# Designing a nanobody against a Thermomonas single-stranded DNA-binding protein

The target was a single-stranded DNA-binding protein from Thermomonas, possibly just one domain of it.

Target sequence: MKLQIEITATTATTKSGTTKAGKPWQIIEQGGMVTFPNGERRRSSLQLEADAPDLQPGIYEPKDDALYPGDFGSVQISMRAKNWQRVDSKSAGK

Starting nanobody, numbered sequentially along the chain: DVQLQASGGGSVQAGGSLRLSCVASQNIPPNAVMGWYRQVPGSQRERVALINNLSPILAGSVEGRFTISRDNAKNSIYLQMNNLKPEDSAVYYCRAELDDIYWGQGTQVTVSS

In silico complex, binder last:
Amino acid sequence: MKLQIEITATTATTKSGTTKAGKPWQIIEQGGMVTFPNGERRRSSLQLEADAPDLQPGIYEPKDDALYPGDFGSVQISMRAKNWQRVDSKSAGK
Amino acid sequence: DVQLQASGGGSVQAGGSLRLSCVASQNIPPNAVMGWYRQVPGSQRERVALINNLSPILAGSVEGRFTISRDNAKNSIYLQMNNLKPEDSAVYYCRAELDDIYWGQGTQVTVSS
């Protein structure tokens, strides 16, 4: 069973705000629906690098490099698009 | 709803400059993100530059050569393109992030060697 995100947005959008210190920040993200192995679906997004193209809409799965260690032996997953790969682009494939 | 009219495209030699303009049909709030994408036939659209009331964002491939600016009084944004390269050849689309995503019709930029 694989964690999947269906990118449904046709283009990326920008999220912005300010830190407590008043420093502005901006990120570029592309929205979709994540499906957990237990079948739950939630709105989610992948964060794009400033120099990366918008994603093609489709089904994405995390690459191995999306996983990294957290505190106390926890496992974390990156939501950066560069750590995910499209899986439904195969010709004639399912 | 919102219409975006892009202009300023054309043909230039490598090393040349062009300035693209995009005029919105309505007032665009300063915090709304506007920008430019470009597309080569057969390829996906690529983000070139974004601007709002914060720091602009430029693609790495154009940083140092392109500048994006905004004139709120004229409901316009501009893309100054310097030191143009053949790989900059594309249709350039103006884009606005408002209650929805709005696209202009595009303007062709052709850079010859």

All structures and changes in binding described here were computed, and none was checked by experiment.

## CDR2 and the target's Gln26 and Ile28

The first candidate put arginine in place of the binder's Leu50, which packed against the target's Ile28. Predicted engagement was reduced relative to the starting design, which remained the reference. No reliable bound arrangement emerged. A long, charged side chain is probably a poor substitute for leucine against a hydrophobic neighbor.

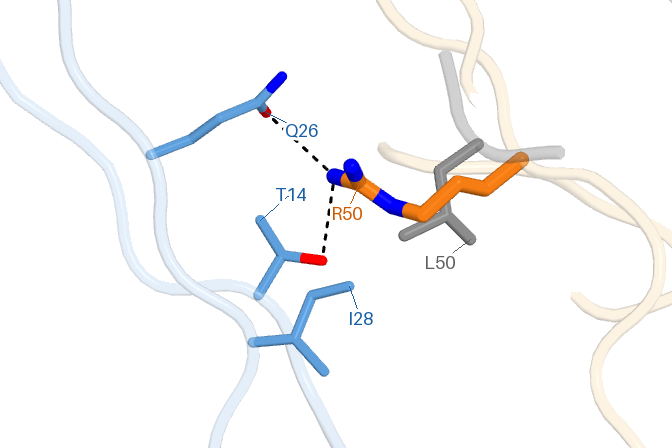
Arginine in place of Leu50 near the target's Thr14, Gln26 and Ile28, with the old side chain gray, the new one orange and target residues blue. These views use one predicted model apiece and draw its polar contacts as dashes; the text counts only contacts that most of the models share.

Next came histidine in place of Asn52 and tryptophan in place of Leu54. The asparagine had hydrogen-bonded to the target's Gln26, while the leucine rested on its Pro24 and Gln26. The model indicated a large loss of affinity and could not place the binder with confidence. Two rings may have crowded the site, though neither could be blamed individually.

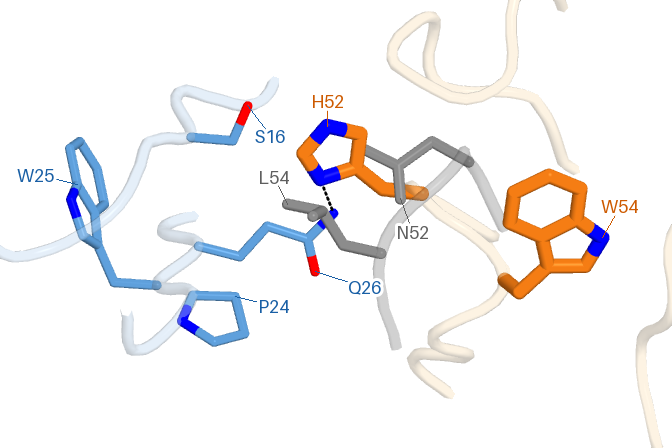
Histidine in place of Asn52 and tryptophan in place of Leu54, with the target's Pro24, Trp25 and Gln26.

Tryptophan in place of Leu54 was then paired with leucine in place of Ser55, whose backbone hydrogen-bonded to the target's Gln26. The computed verdict was detrimental, and the binding geometry was uncertain. Leucine can make the same backbone bond as serine, so added bulk at either position seemed the likelier problem.

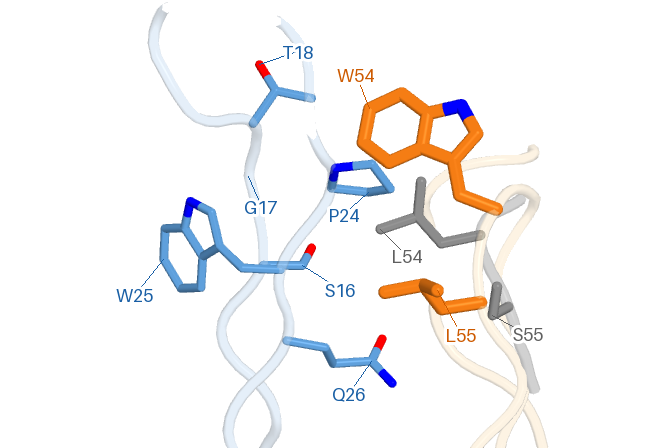
Tryptophan in place of Leu54 and leucine in place of Ser55, near the target's Ser16, Pro24 and Gln26.

Glutamine in place of Leu54 changed only the residue lying on the target's Pro24 and Gln26. Predicted binding stayed about the same, and the reference was kept. Glutamine still packed on Gln26 but gave up Pro24, suggesting that this position did not strictly need a hydrophobic side chain.

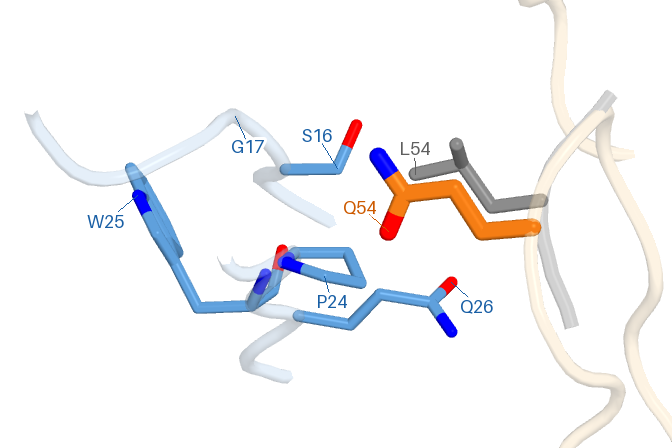
Glutamine in place of Leu54, beside the target's Pro24, Trp25 and Gln26.

Another candidate carried tyrosine in place of Asn52 and alanine in place of Ser55, altering two hydrogen-bond partners of the target's Gln26. Its modelled grip loosened sharply, leaving no dependable complex to inspect. Tyrosine may have been too long to take over the asparagine's bond, but the alanine could also have contributed.

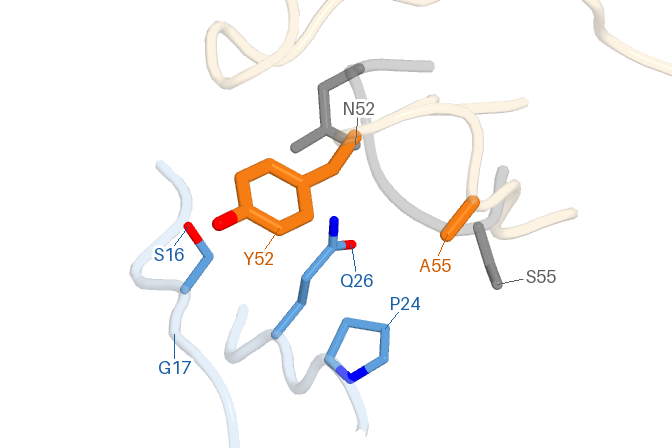
Tyrosine in place of Asn52 and alanine in place of Ser55, near the target's Ser16, Pro24 and Gln26.

Aspartate in place of Asn52 came with threonine in place of Ile57, which packed on the target's Gln26 and Ile28. Computed engagement was greatly reduced, with no well-defined position for the binder. Aspartate keeps asparagine's shape but adds charge and loses its hydrogen-bond donor, while threonine offers less hydrophobic surface than isoleucine. Either might have mattered.

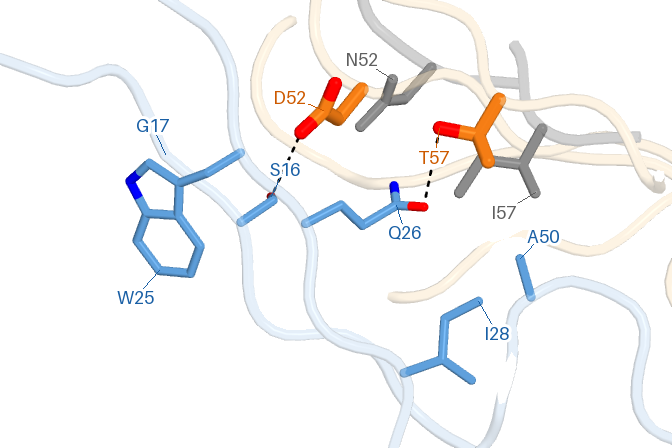
Aspartate in place of Asn52 and threonine in place of Ile57, with the target's Gln26, Ile28 and Ala50.

Threonine in place of Asn52 and valine in place of Leu54 again changed the hydrogen bond to the target's Gln26 and the packing on its Pro24 and Gln26. The binder was predicted to gain affinity and became the reference.

Thr52 both bonded to and packed on Gln26, and Val54 kept the leucine's contacts. The binder's Ser55 added a hydrogen bond to Gln26, and its Ile57 reached the target's Ala50. Compact, branched side chains may have let the loop settle closer, though the credit belonged to the pair.

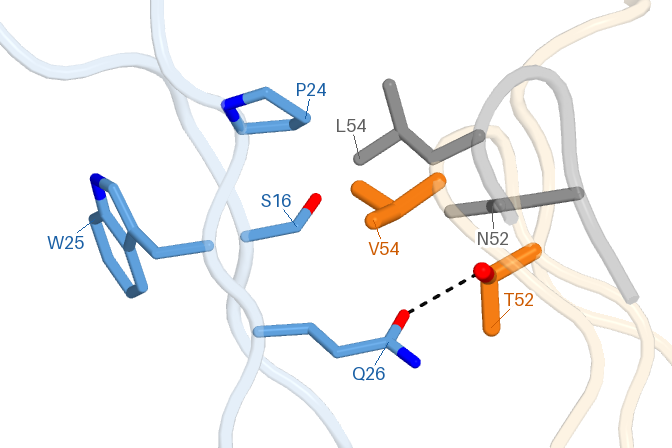
Threonine in place of Asn52 and valine in place of Leu54, beside the target's Pro24, Trp25 and Gln26.

Tyrosine in place of Thr52 then replaced that new partner of the target's Gln26 on its own. It was computed to be strongly detrimental, and no convincing complex formed. Both residues carry a hydroxyl, so size and reach probably made the difference, consistent with the earlier candidates bearing rings here.

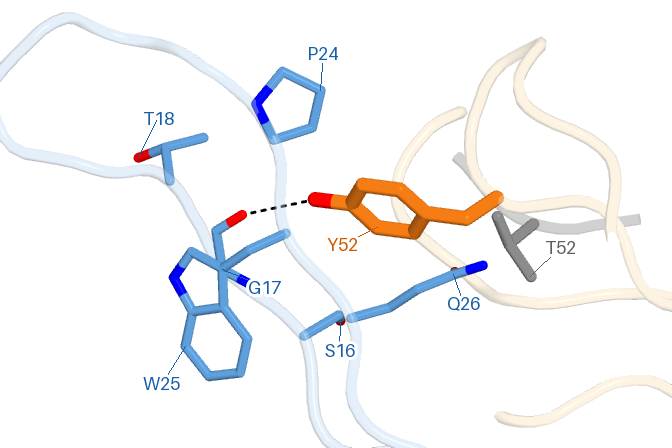
Tyrosine in place of Thr52, near the target's Ser16, Pro24 and Gln26.

## The edges of CDR1 and CDR2

Serine in place of Asn31 altered a CDR1 residue with no steady target contact. Predicted binding improved, and the mutation was carried forward. The serine made no steady contact either, although the backbone of the binder's Gly60 gained a hydrogen bond to the target's Asp51. The contacts did not explain how the mutation helped.

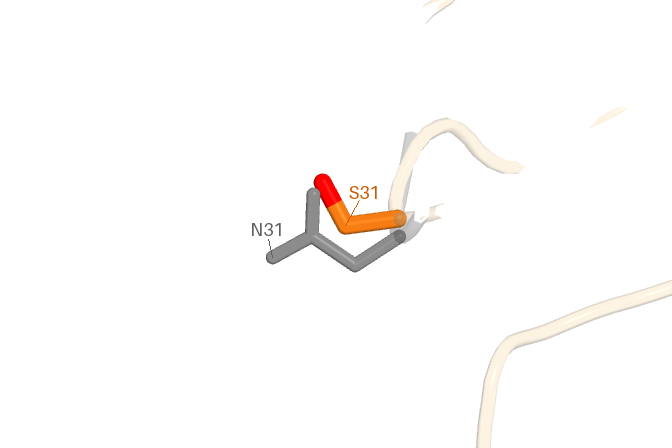
Serine in place of Asn31, with no target residue close enough to be drawn.

Threonine in place of Pro56 changed a CDR2 residue that only grazed the target's Gln26. The modelled grip loosened, so proline stayed.

Thr56 made no steady contact, and the target's Gln26 lost its hydrogen bond with Thr52, its packing with Val54 and its bond to the backbone of Ser55. New packing by the binder's Gln44, Thr52 and Glu97, on the target's Gln56, Ser16 and Thr14 respectively, did not compensate. Proline's rigidity had probably held its neighbors in position.

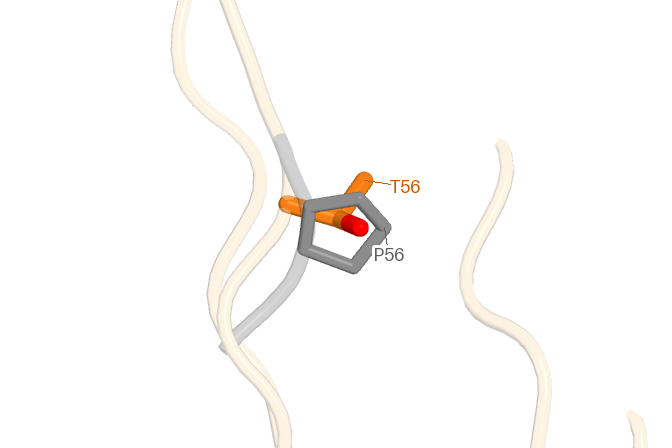
Threonine in place of Pro56, with no target residue near enough to show.

## Around the target's Thr11 to Thr14

One candidate put tyrosine in place of Arg95 and glycine in place of Glu97, both in CDR3. The arginine hydrogen-bonded to the target's Thr11 and the backbone of Ala12. The glutamate packed on the target's Thr13 and bonded to both the side chain and backbone of Thr14. Predicted engagement fell steeply, with no trustworthy bound structure. Dismantling this polar network was the likely cause.

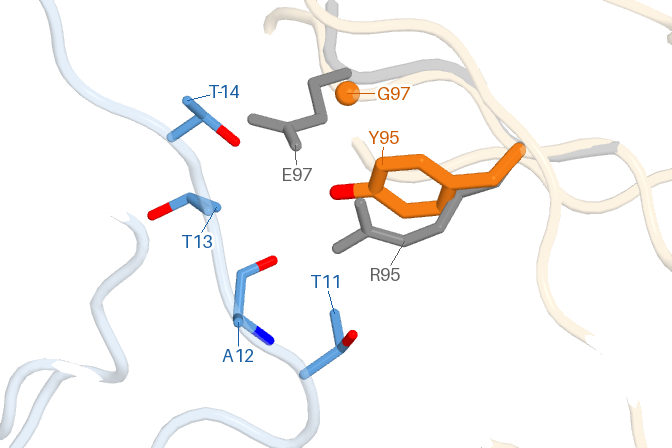
Tyrosine in place of Arg95 and glycine in place of Glu97, laid onto the reference's pose beside the target's Thr11 to Thr14.

Glutamate in place of Val33 was combined with valine in place of Ile101. The old residues packed on the target's Thr14 and Thr11, respectively. A large affinity loss was predicted, and the binder's placement was unresolved. Glutamate may have brought unwelcome charge near the binder's own Glu97, or the shorter valine may have left a gap.

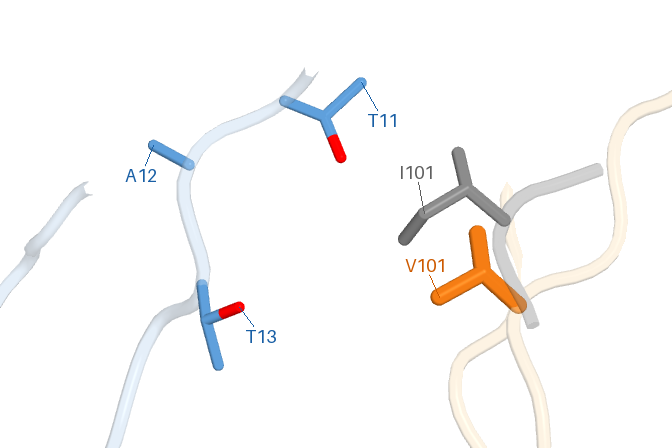
Valine in place of Ile101, with the target's Thr11, Ala12 and Thr13.

Glutamine in place of Val33 and leucine in place of Ser55 affected the packing on the target's Thr14 and the hydrogen bonds to its Gln26. The computed effect was severely detrimental, without a credible binding mode. Both replacements were larger and leucine lacked serine's hydroxyl, so crowding or a lost bond could have been responsible.

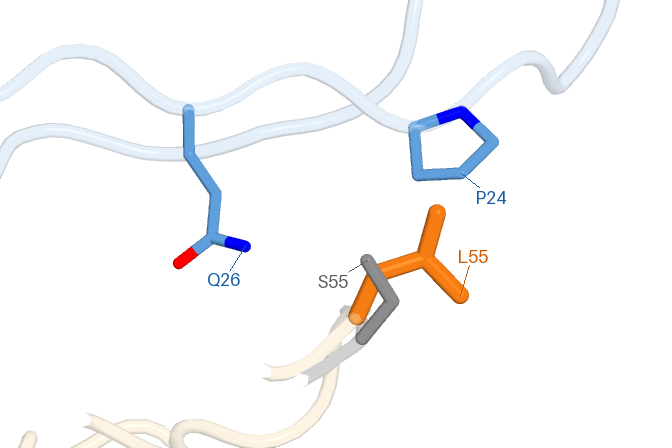
Leucine in place of Ser55, beside the target's Pro24 and Gln26.

Lysine in place of Arg95 and leucine in place of Glu97 revisited the pair bonded to the target's Thr11, Ala12 and Thr14. Modelled binding deteriorated greatly, and no arrangement was convincing. Leucine's side chain cannot hydrogen-bond, and lysine lacks arginine's broad spread of donors, so keeping a positive charge was apparently not enough for this pair.

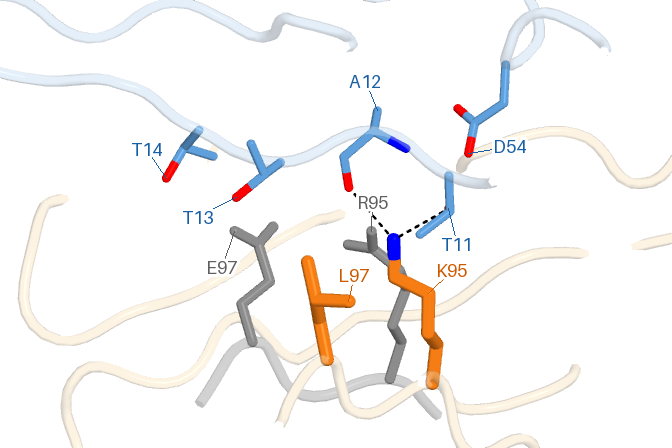
Lysine in place of Arg95 and leucine in place of Glu97, with the target's Thr11 to Thr14 and Asp54.

## Across the three CDR loops

Aspartate in place of Asn53 changed a CDR2 residue that brushed the target's Ser16. The predicted grip was essentially unchanged, and the mutation was not kept. Asp53 hydrogen-bonded to Ser16, and the binder's Glu97 gained packing on the target's Thr14. A bond at the rim may simply have replaced one with water.

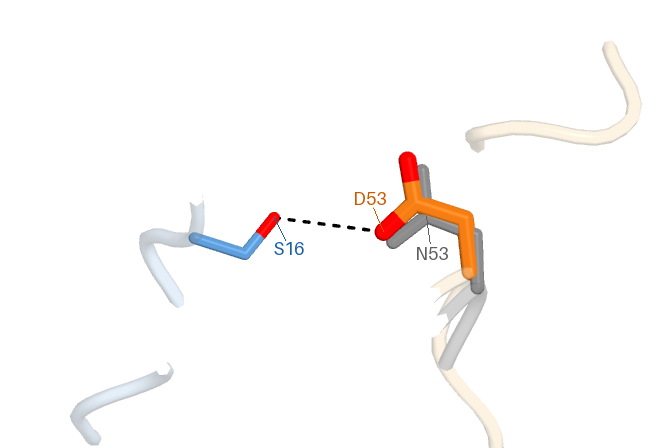
Aspartate in place of Asn53, beside the target's Ser16.

Proline in place of Thr52 came with isoleucine in place of Leu58. The threonine hydrogen-bonded to the target's Gln26, whereas the leucine had only slight contact with its Ala50. Computed engagement dropped sharply, and the complex could not be modelled reliably. Proline removes the hydroxyl and constrains the backbone, making it the likelier culprit, though it was not tested alone.

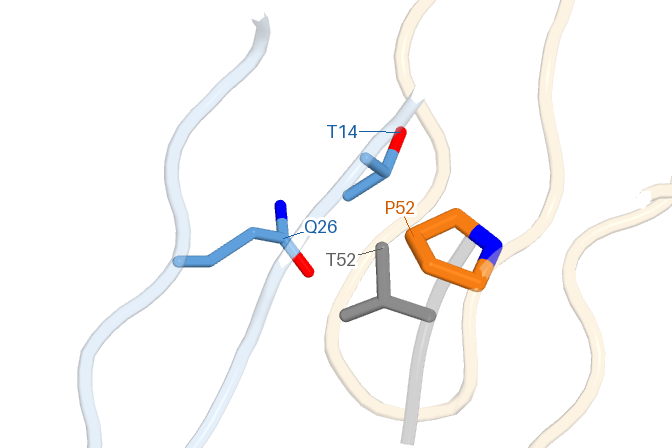
Proline in place of Thr52, near the target's Thr14 and Gln26.

Threonine in place of Val33 was paired with histidine in place of Ala59. The valine packed on the target's Thr14, and the alanine lay at the fringe of its Ala50 and Asp51. Predicted affinity rose, making this candidate the reference.

Thr33 kept the packing and added a hydrogen bond to Thr14, while His59 packed on Asp51. The binder's Thr52 and Glu97 also picked up packing on the target's Gln26 and Thr14, respectively. Threonine offers a hydroxyl in valine's shape, which plausibly suited this spot better than the longer glutamate or glutamine. The two mutations' contributions were not separated.

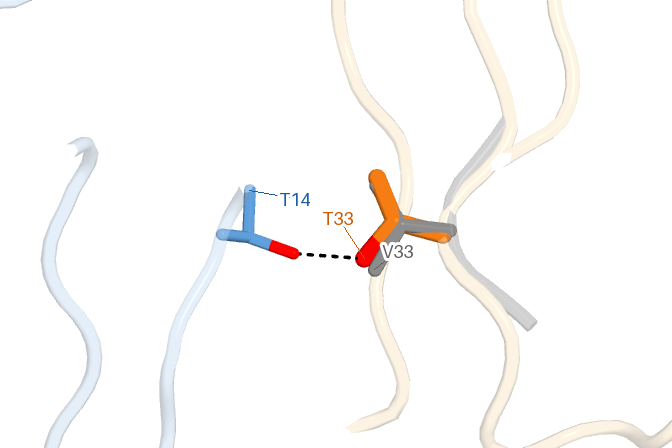
Threonine in place of Val33, beside the target's Thr14.

Tryptophan in place of Val54 and histidine in place of Ile57 changed the side chains covering the target's Pro24, Gln26, Ile28 and Ala50. The predicted effect was highly detrimental, with no secure fit. Every candidate carrying Trp54 had fared poorly, hinting at limited room, but each also carried a second mutation.

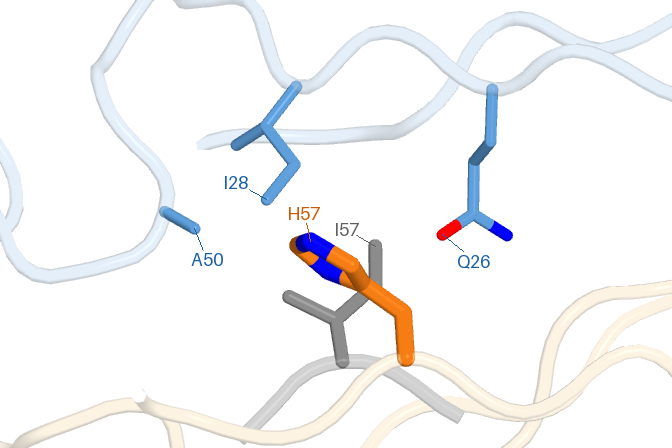
Histidine in place of Ile57, with the target's Gln26, Ile28 and Ala50.

Asparagine in place of Val54 and glutamine in place of Arg95 altered the packing on the target's Pro24 and Gln26 and the bonds to its Thr11 and Ala12. Computed binding deteriorated markedly, and the bound geometry was left in doubt. Since position 54 had earlier tolerated a polar glutamine, losing the arginine seemed the more probable cause.

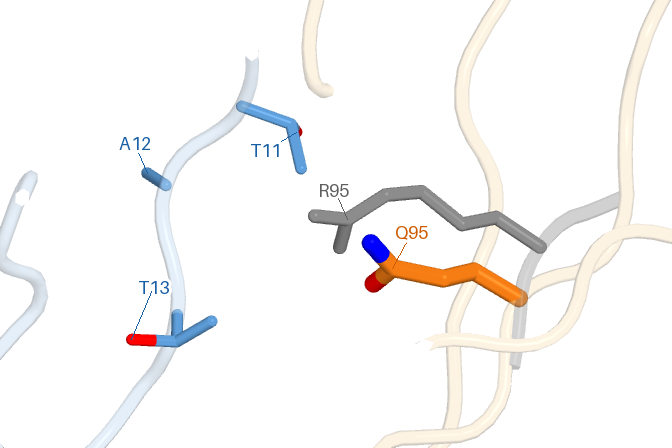
Glutamine in place of Arg95, near the target's Thr11, Ala12 and Thr13.

## What this target wants

The best design carried Ser31, Thr33, Thr52, Val54 and His59. It was predicted to bind far better than the starting nanobody, with a confidently modelled interface.

Final sequence: DVQLQASGGGSVQAGGSLRLSCVASQNIPPSATMGWYRQVPGSQRERVALITNVSPILHGSVEGRFTISRDNAKNSIYLQMNNLKPEDSAVYYCRAELDDIYWGQGTQVTVSS

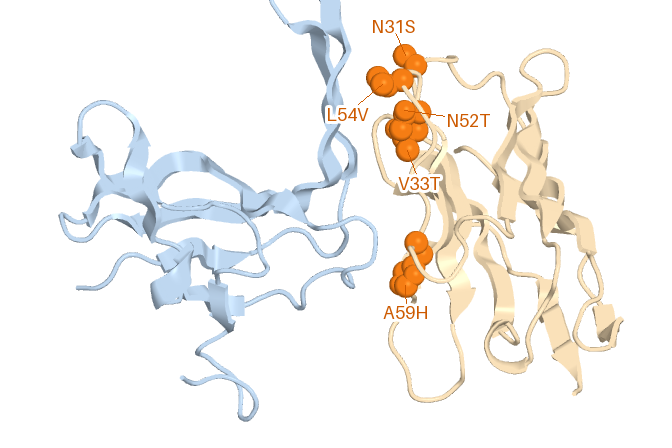
The whole final complex, with the target pale blue, the binder pale orange and side chains that differ from the start as orange spheres.

Around the target's Gln26, the predictions favored compact binder residues: Thr52 and Ser55 for hydrogen bonds, Val54 for packing, and Pro56, probably for loop shape. The target's Ile28 was covered by the hydrophobic Leu50 and Ile57.

Along the target's Thr11 to Thr14, they favored hydrogen bonding from the binder's Thr33, Arg95 and Glu97, with Ile101 packing alongside. At the periphery they favored Ser31, for unclear reasons, and His59 as part of a pair.

The binder's framework took part too, although it was never mutated. Tyr37, Gln44 and Arg47 all engaged the target's Asp54, with Arg47 forming a salt bridge and also bonding to the nearby target backbone.

The predictions argued most directly against arginine at binder position 50, tyrosine at 52 and threonine at 56. Paired mutations also cautioned against bulky residues at 54 and 55, long ones at 33, and replacing Ile57, Arg95 or Glu97. Overall, they favored small, close-fitting side chains that preserved the existing hydrogen bonds.